Interviewer: What is the target, and where does the binder sit?

Designer: It is a DUF488 domain-containing protein from Flavobacteriales, possibly just one domain of it. A minibinder lays its strands across a mostly helical surface and the target's C-terminal tail. All structures and binding changes here are computed, not measured in a lab.

Interviewer: The target sequence is: MKINLKRIYQAKENSDGFRILVDKIYPRGIKKENLDVDLWDKEIAPSDTLRKAFHASDDFETFKTSYWEELSGNPHTADFLQLLQGKEVITLLTASKDVNHCQLPILQEFIEASISKEPS

The starting binder is: EWIDISKEEALKILEEKGKEFLPFVKKARAVKVKEGKDYVIVNLKLPEEDGIEPILRLIFYVVNGKNFAFVIYWEKKGDRWVIINAFRVEIKQ

Each step mutates the best binder so far, the parent sequence. What does F70Q, on the fourth strand, do?

Designer: The modelled interaction is about as strong as before. Binder F70 rests against target S72, T77, L81 and F110. Glutamine gives up T77 and L81 but hydrogen-bonds to S72 and S114, so polar contacts may compensate for lost packing. The parent sequence stays.

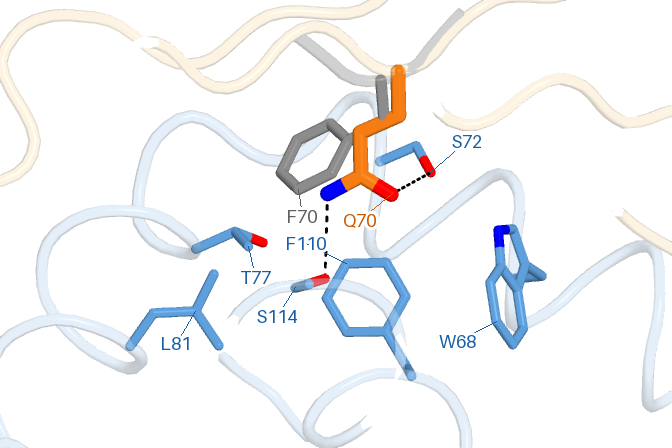
F70Q near target S72, L81, F110 and S114, with the old side chain gray, the new one orange and target residues blue. Each close-up shows one of several predicted models, with close polar atoms joined by dashes; a bond that most other predictions lack is treated as absent in the text.

Interviewer: And R88Y, on the fifth strand?

Designer: It is expected to hurt, so it is dropped. Both side chains lie against target S72 and G73, but tyrosine loses arginine's hydrogen bond to the backbone of target E69. Neighboring contacts also fall away, suggesting that the rigid ring fits poorly.

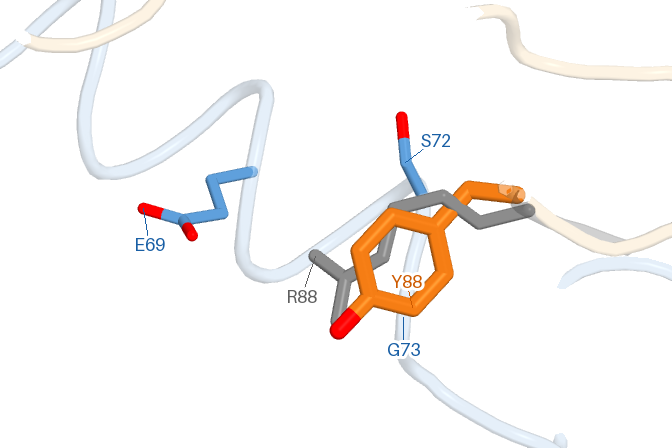
R88Y beside target E69, S72 and G73.

Interviewer: What about R57K, on the third strand?

Designer: The modelled interaction gets weaker, and arginine stays. Binder R57 hydrogen-bonds to the backbone of target A113, S114 and S116, where a helix ends. Lysine keeps the charge but misses S116, probably because its amine cannot span what arginine's broad guanidinium group does.

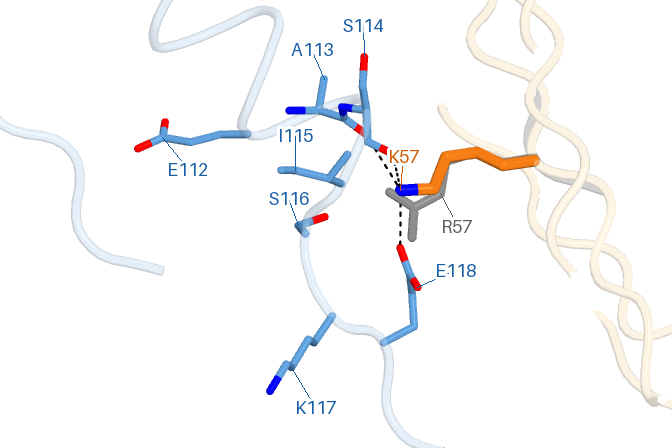
R57K with target A113, S114 and S116.

Interviewer: How does F68Y, on the fourth strand, fare?

Designer: Predicted binding strengthens. Binder F68 only grazes target E69, whereas tyrosine's hydroxyl hydrogen-bonds to it. A firmer contact with that glutamate plausibly explains the gain, and F68Y joins the parent sequence.

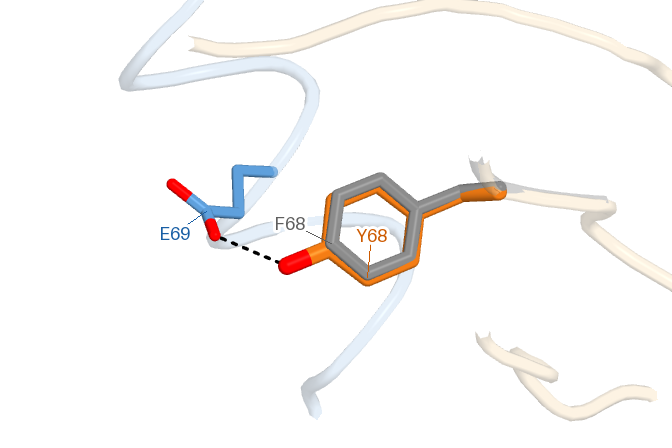
F68Y next to target E69.

Interviewer: What happens with Y61F and R88L together?

Designer: The pair is expected to help, and both are kept. On the third strand, binder F61 loses tyrosine's hydrogen bond to target S72 and packs against W68 and E69. Binder L88 still covers target S72 and G73, without arginine's bond to the E69 backbone. Nonpolar packing may suit this patch, but neither mutation can be credited alone.

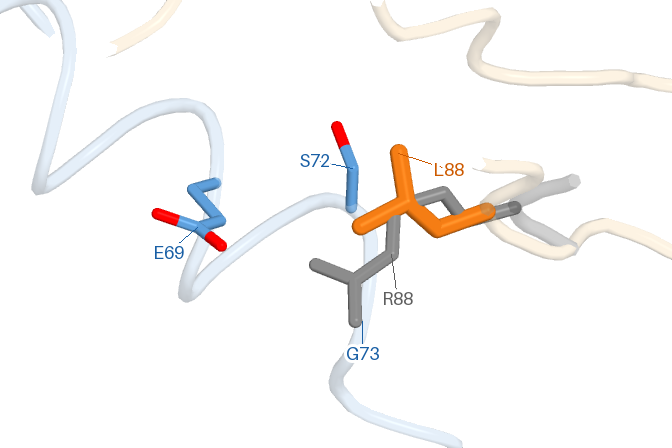
R88L with target E69, S72 and G73.

Interviewer: And I59Q, on the third strand, with F70Y?

Designer: Together they weaken the modelled interaction and are discarded. Binder I59 packs against target A113 and S114; glutamine hydrogen-bonds to the A113 backbone and to S114. Binder Y70 keeps target S72 and F110 but loses L81. The new bonds may not repay the cost of burying polar groups, though either mutation could be responsible.

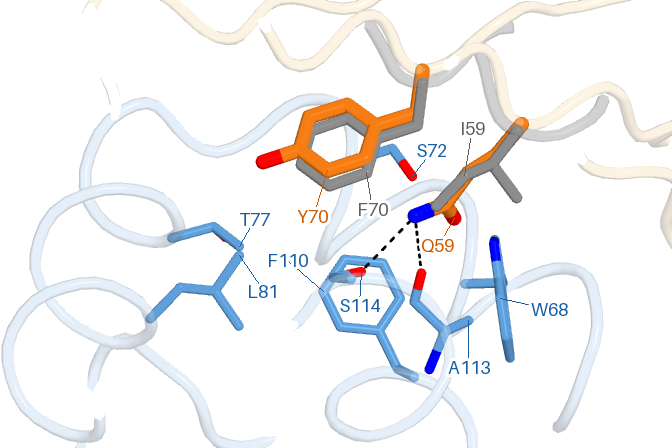
I59Q and F70Y near target S72, L81, F110, A113 and S114.

Interviewer: Suppose R57K is paired with I83D, on the fifth strand?

Designer: Predicted binding gets much weaker, so neither is kept. Binder K57 loses the backbone bonds to target S114 and S116. Binder I83 packs against target L81 and makes a backbone hydrogen bond with Q82, while aspartate merely brushes Q82. R57K already looks costly alone, and a charge beside that leucine probably adds to the loss.

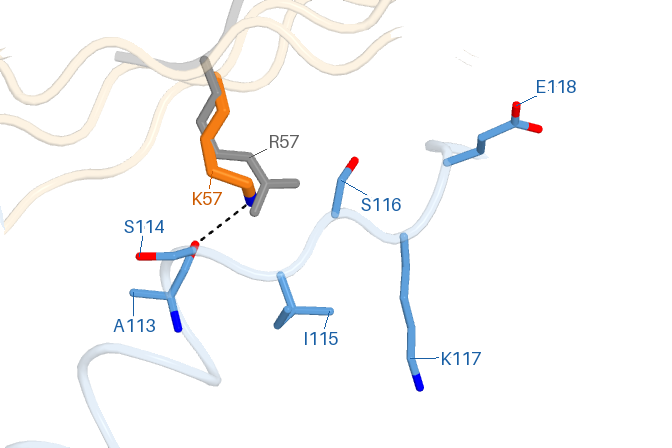
R57K alongside target A113, S114 and S116.

Interviewer: What does the loop mutation D79Y do?

Designer: It makes no real difference to the modelled interaction. Binder D79 has no consistent partner on the target, and tyrosine only skims target K117. The position seems too peripheral to matter much, and aspartate remains.

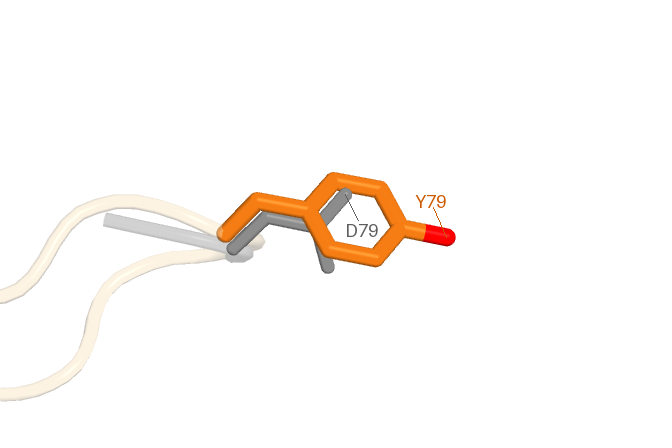
D79Y, with no target residue near enough to be drawn.

Interviewer: How about I83V?

Designer: That is expected to hurt, so isoleucine stays. Valine keeps the backbone hydrogen bond to target Q82 and packs against that residue, but no longer reaches L81. Isoleucine's extra carbon seems to matter for touching the leucine, a contact that aspartate also loses.

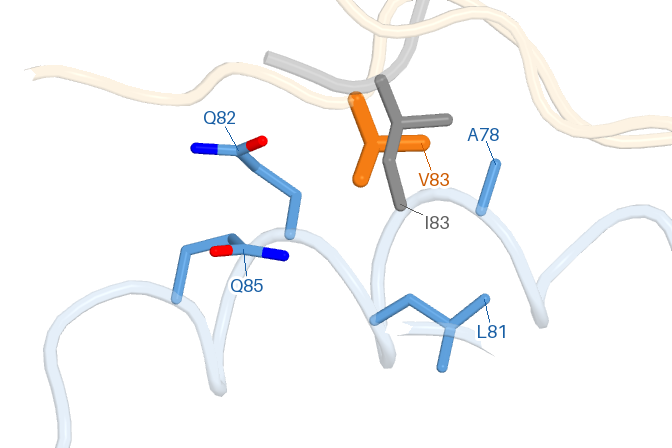
I83V near target L81, Q82 and Q85.

Interviewer: And L88T?

Designer: The modelled interaction weakens sharply, and leucine is retained. Threonine gains a hydrogen bond to the backbone of target S72 but leaves G73, and binder Y68 stops packing against target E69. Glycine exposes a flat stretch of surface, which short, polar threonine probably covers poorly.

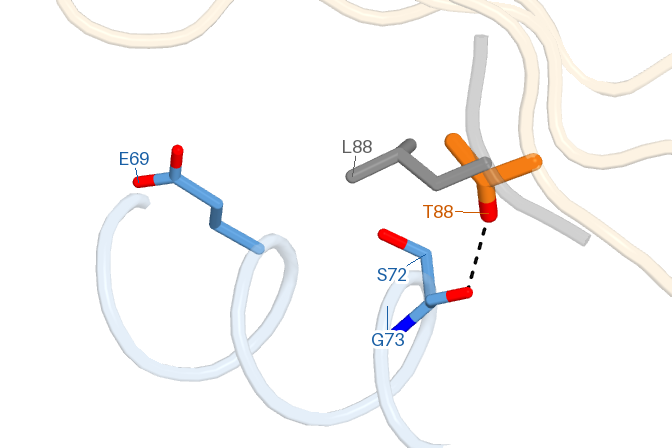
L88T beside target E69, S72 and G73.

Interviewer: What comes of K34Q, on the first strand?

Designer: Weaker predicted binding, so it is set aside. Binder K34 has only a glancing contact with target S116, and glutamine has no lasting one. Such a small change in contacts does not explain the result.

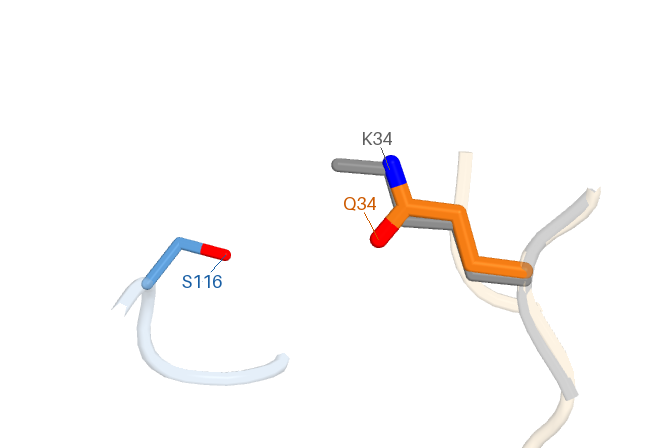
K34Q near target S116.

Interviewer: What about I41F, on the second strand?

Designer: It is expected to hurt a great deal and is not carried forward. Either residue packs against target A113, but with phenylalanine, binder Y39 loses target A113, and binder R57 and I59 stop packing against target S114. The larger ring likely crowds its neighbors off the helix.

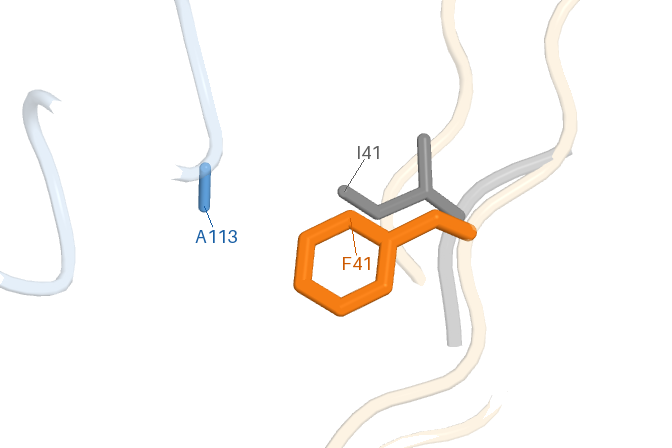
I41F against target A113.

Interviewer: And K37F, in a loop, with F87D, on the fifth strand?

Designer: The modelled interaction gets far weaker, and both are dropped. Binder K37 has no regular target contact, and phenylalanine just brushes target E109. Binder position 87 hardly meets target S72 before or after. These contacts offer no explanation. Both mutations make the binder more negative, perhaps unwelcome at a glutamate-rich site, but their effects cannot be separated.

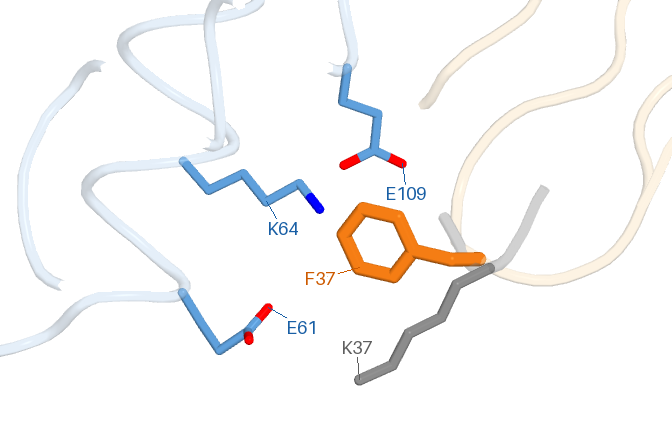
K37F near target E61, K64 and E109.

Interviewer: How does W74G, on the fourth strand, turn out?

Designer: Predicted binding weakens, so tryptophan stays. Binder W74 packs against target Q85 and I115, and glycine holds neither. Binder R57 and I59 also lose their packing against target S114. The cause could be lost contact, or glycine's flexibility loosening the strand.

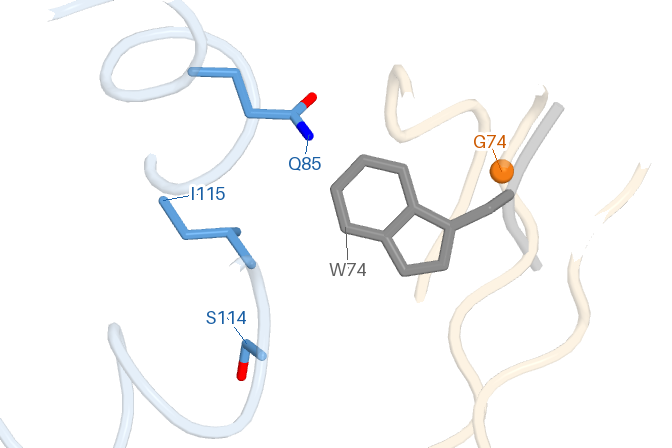
W74G with target Q85, S114 and I115.

Interviewer: And W74N?

Designer: The modelled interaction is essentially unchanged, and so is the parent sequence. Asparagine also loses target Q85 and I115, so the ring's contacts appear dispensable. Unlike with glycine, binder R57 keeps its packing against target S114. Glycine's penalty may therefore come from a less well-supported strand.

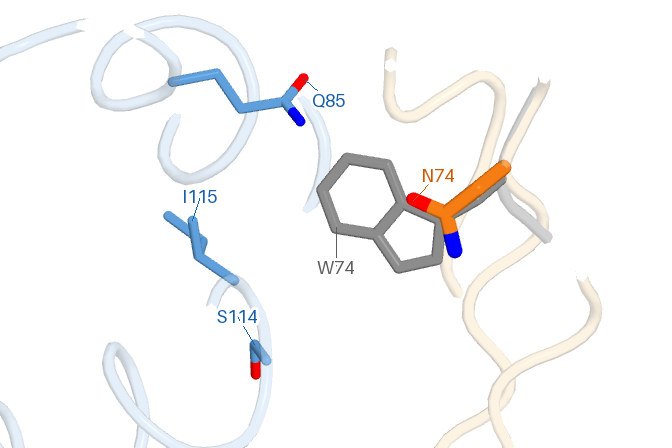
W74N with target Q85, S114 and I115.

Interviewer: What happens with K32I, on the first strand, and D38E, in a loop?

Designer: They are expected to hurt badly, and neither is kept. In the parent sequence, binder K32 lies against target E118, while binder D38 forms a salt bridge with target K64, close to the like-charged E61. The variant has no reliable predicted placement, so its contacts are unknown and neither mutation can be singled out.

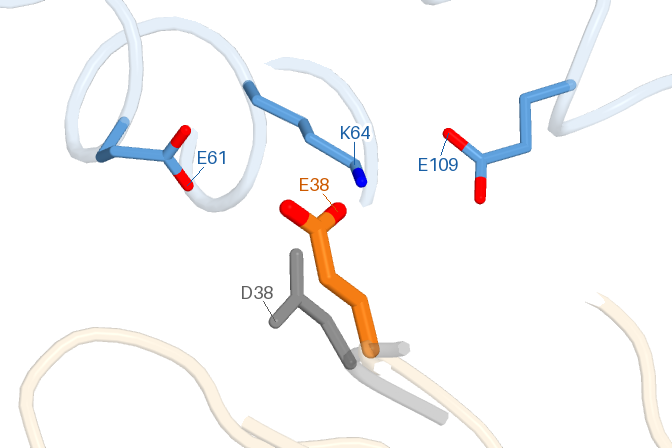
D38E, with the variant laid onto the parent sequence's pose, near target E61, K64 and E109.

Interviewer: What about V63S, on the third strand?

Designer: The modelled interaction gets stronger, and V63S enters the parent sequence. Binder V63 packs against target T65 and E69. Serine keeps both and adds hydrogen bonds to E69 and the T65 backbone. Farther away, binder W81 and I83 regain backbone bonds with target Q85. The smaller side chain may let the sheet settle better; this step cannot separate size from hydrogen bonding.

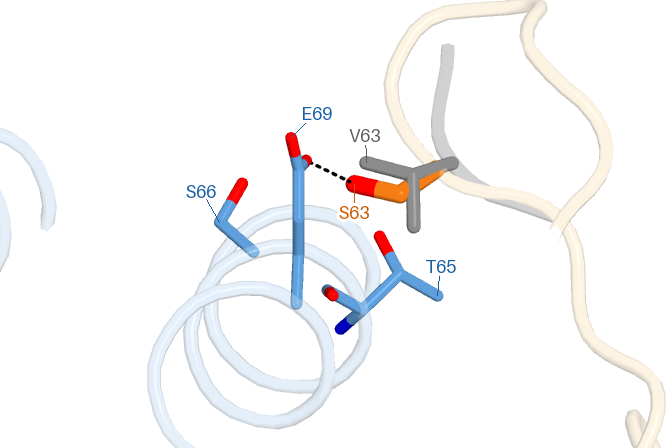
V63S beside target T65, S66 and E69.

Interviewer: And Y68L?

Designer: Predicted binding holds about level, and tyrosine stays. Leucine loses the hydrogen bond to target E69 but still packs against it, while binder K66 gains a salt bridge with that glutamate. The hydroxyl seems replaceable when E69 is engaged in other ways.

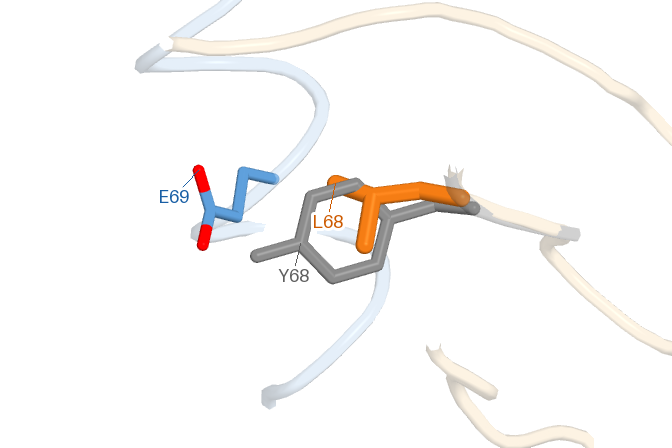
Y68L next to target E69.

Interviewer: What does S63A do?

Designer: It is expected neither to help nor to hurt, so serine remains. Alanine packs against target T65 and E69 without serine's hydrogen bonds, and binder N64 picks up bonds to target S66 and E69. Serine's advantage over valine may thus owe more to its size, or the neighbor may be compensating.

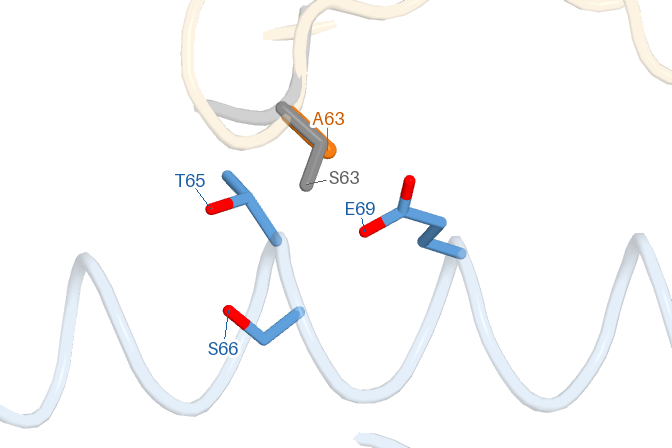
S63A beside target T65, S66 and E69.

Interviewer: Which design comes out best overall?

Designer: The one carrying Y61F, S63 from the V63S step, F68Y and R88L. Its modelled interaction is far stronger than the starting binder's, and its interface is predicted with confidence.

Its sequence is: EWIDISKEEALKILEEKGKEFLPFVKKARAVKVKEGKDYVIVNLKLPEEDGIEPILRLIFFVSNGKNYAFVIYWEKKGDRWVIINAFLVEIKQ

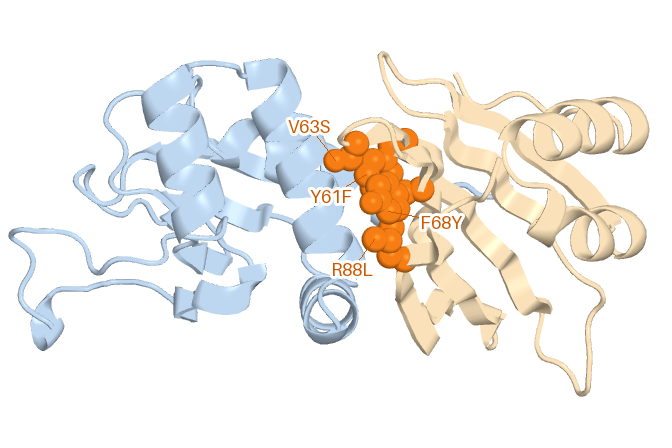
The final complex, with the target pale blue, the binder pale orange and side chains that differ from the start as orange spheres.

Interviewer: So what does this target want from a binder?

Designer: The predictions favor a close fit along the target helix from T65 to G73, where all the retained mutations make contact. That means a small residue at binder position 63, serine or alanine, and tyrosine or leucine at 68 against target E69. Binder F61 and L88, favored as a pair, cover target W68, S72 and G73.

Elsewhere, they favor arginine at binder 57 for the target backbone from A113 to S116, isoleucine at 41 against target A113, and isoleucine at 83 to reach target L81. Binder 70 accepts phenylalanine or glutamine, 74 tryptophan or asparagine, and 79 aspartate or tyrosine.

They disfavor phenylalanine at binder 41, lysine at 57, glycine at 74, shorter side chains at 83, and tyrosine or threonine at 88. They also favor keeping binder K34, for unclear reasons, and caution against the combinations tried at 32 and 38, 37 and 87, and 59 and 70. Across these predictions, a side chain that fits appears to count for more than an added hydrogen bond.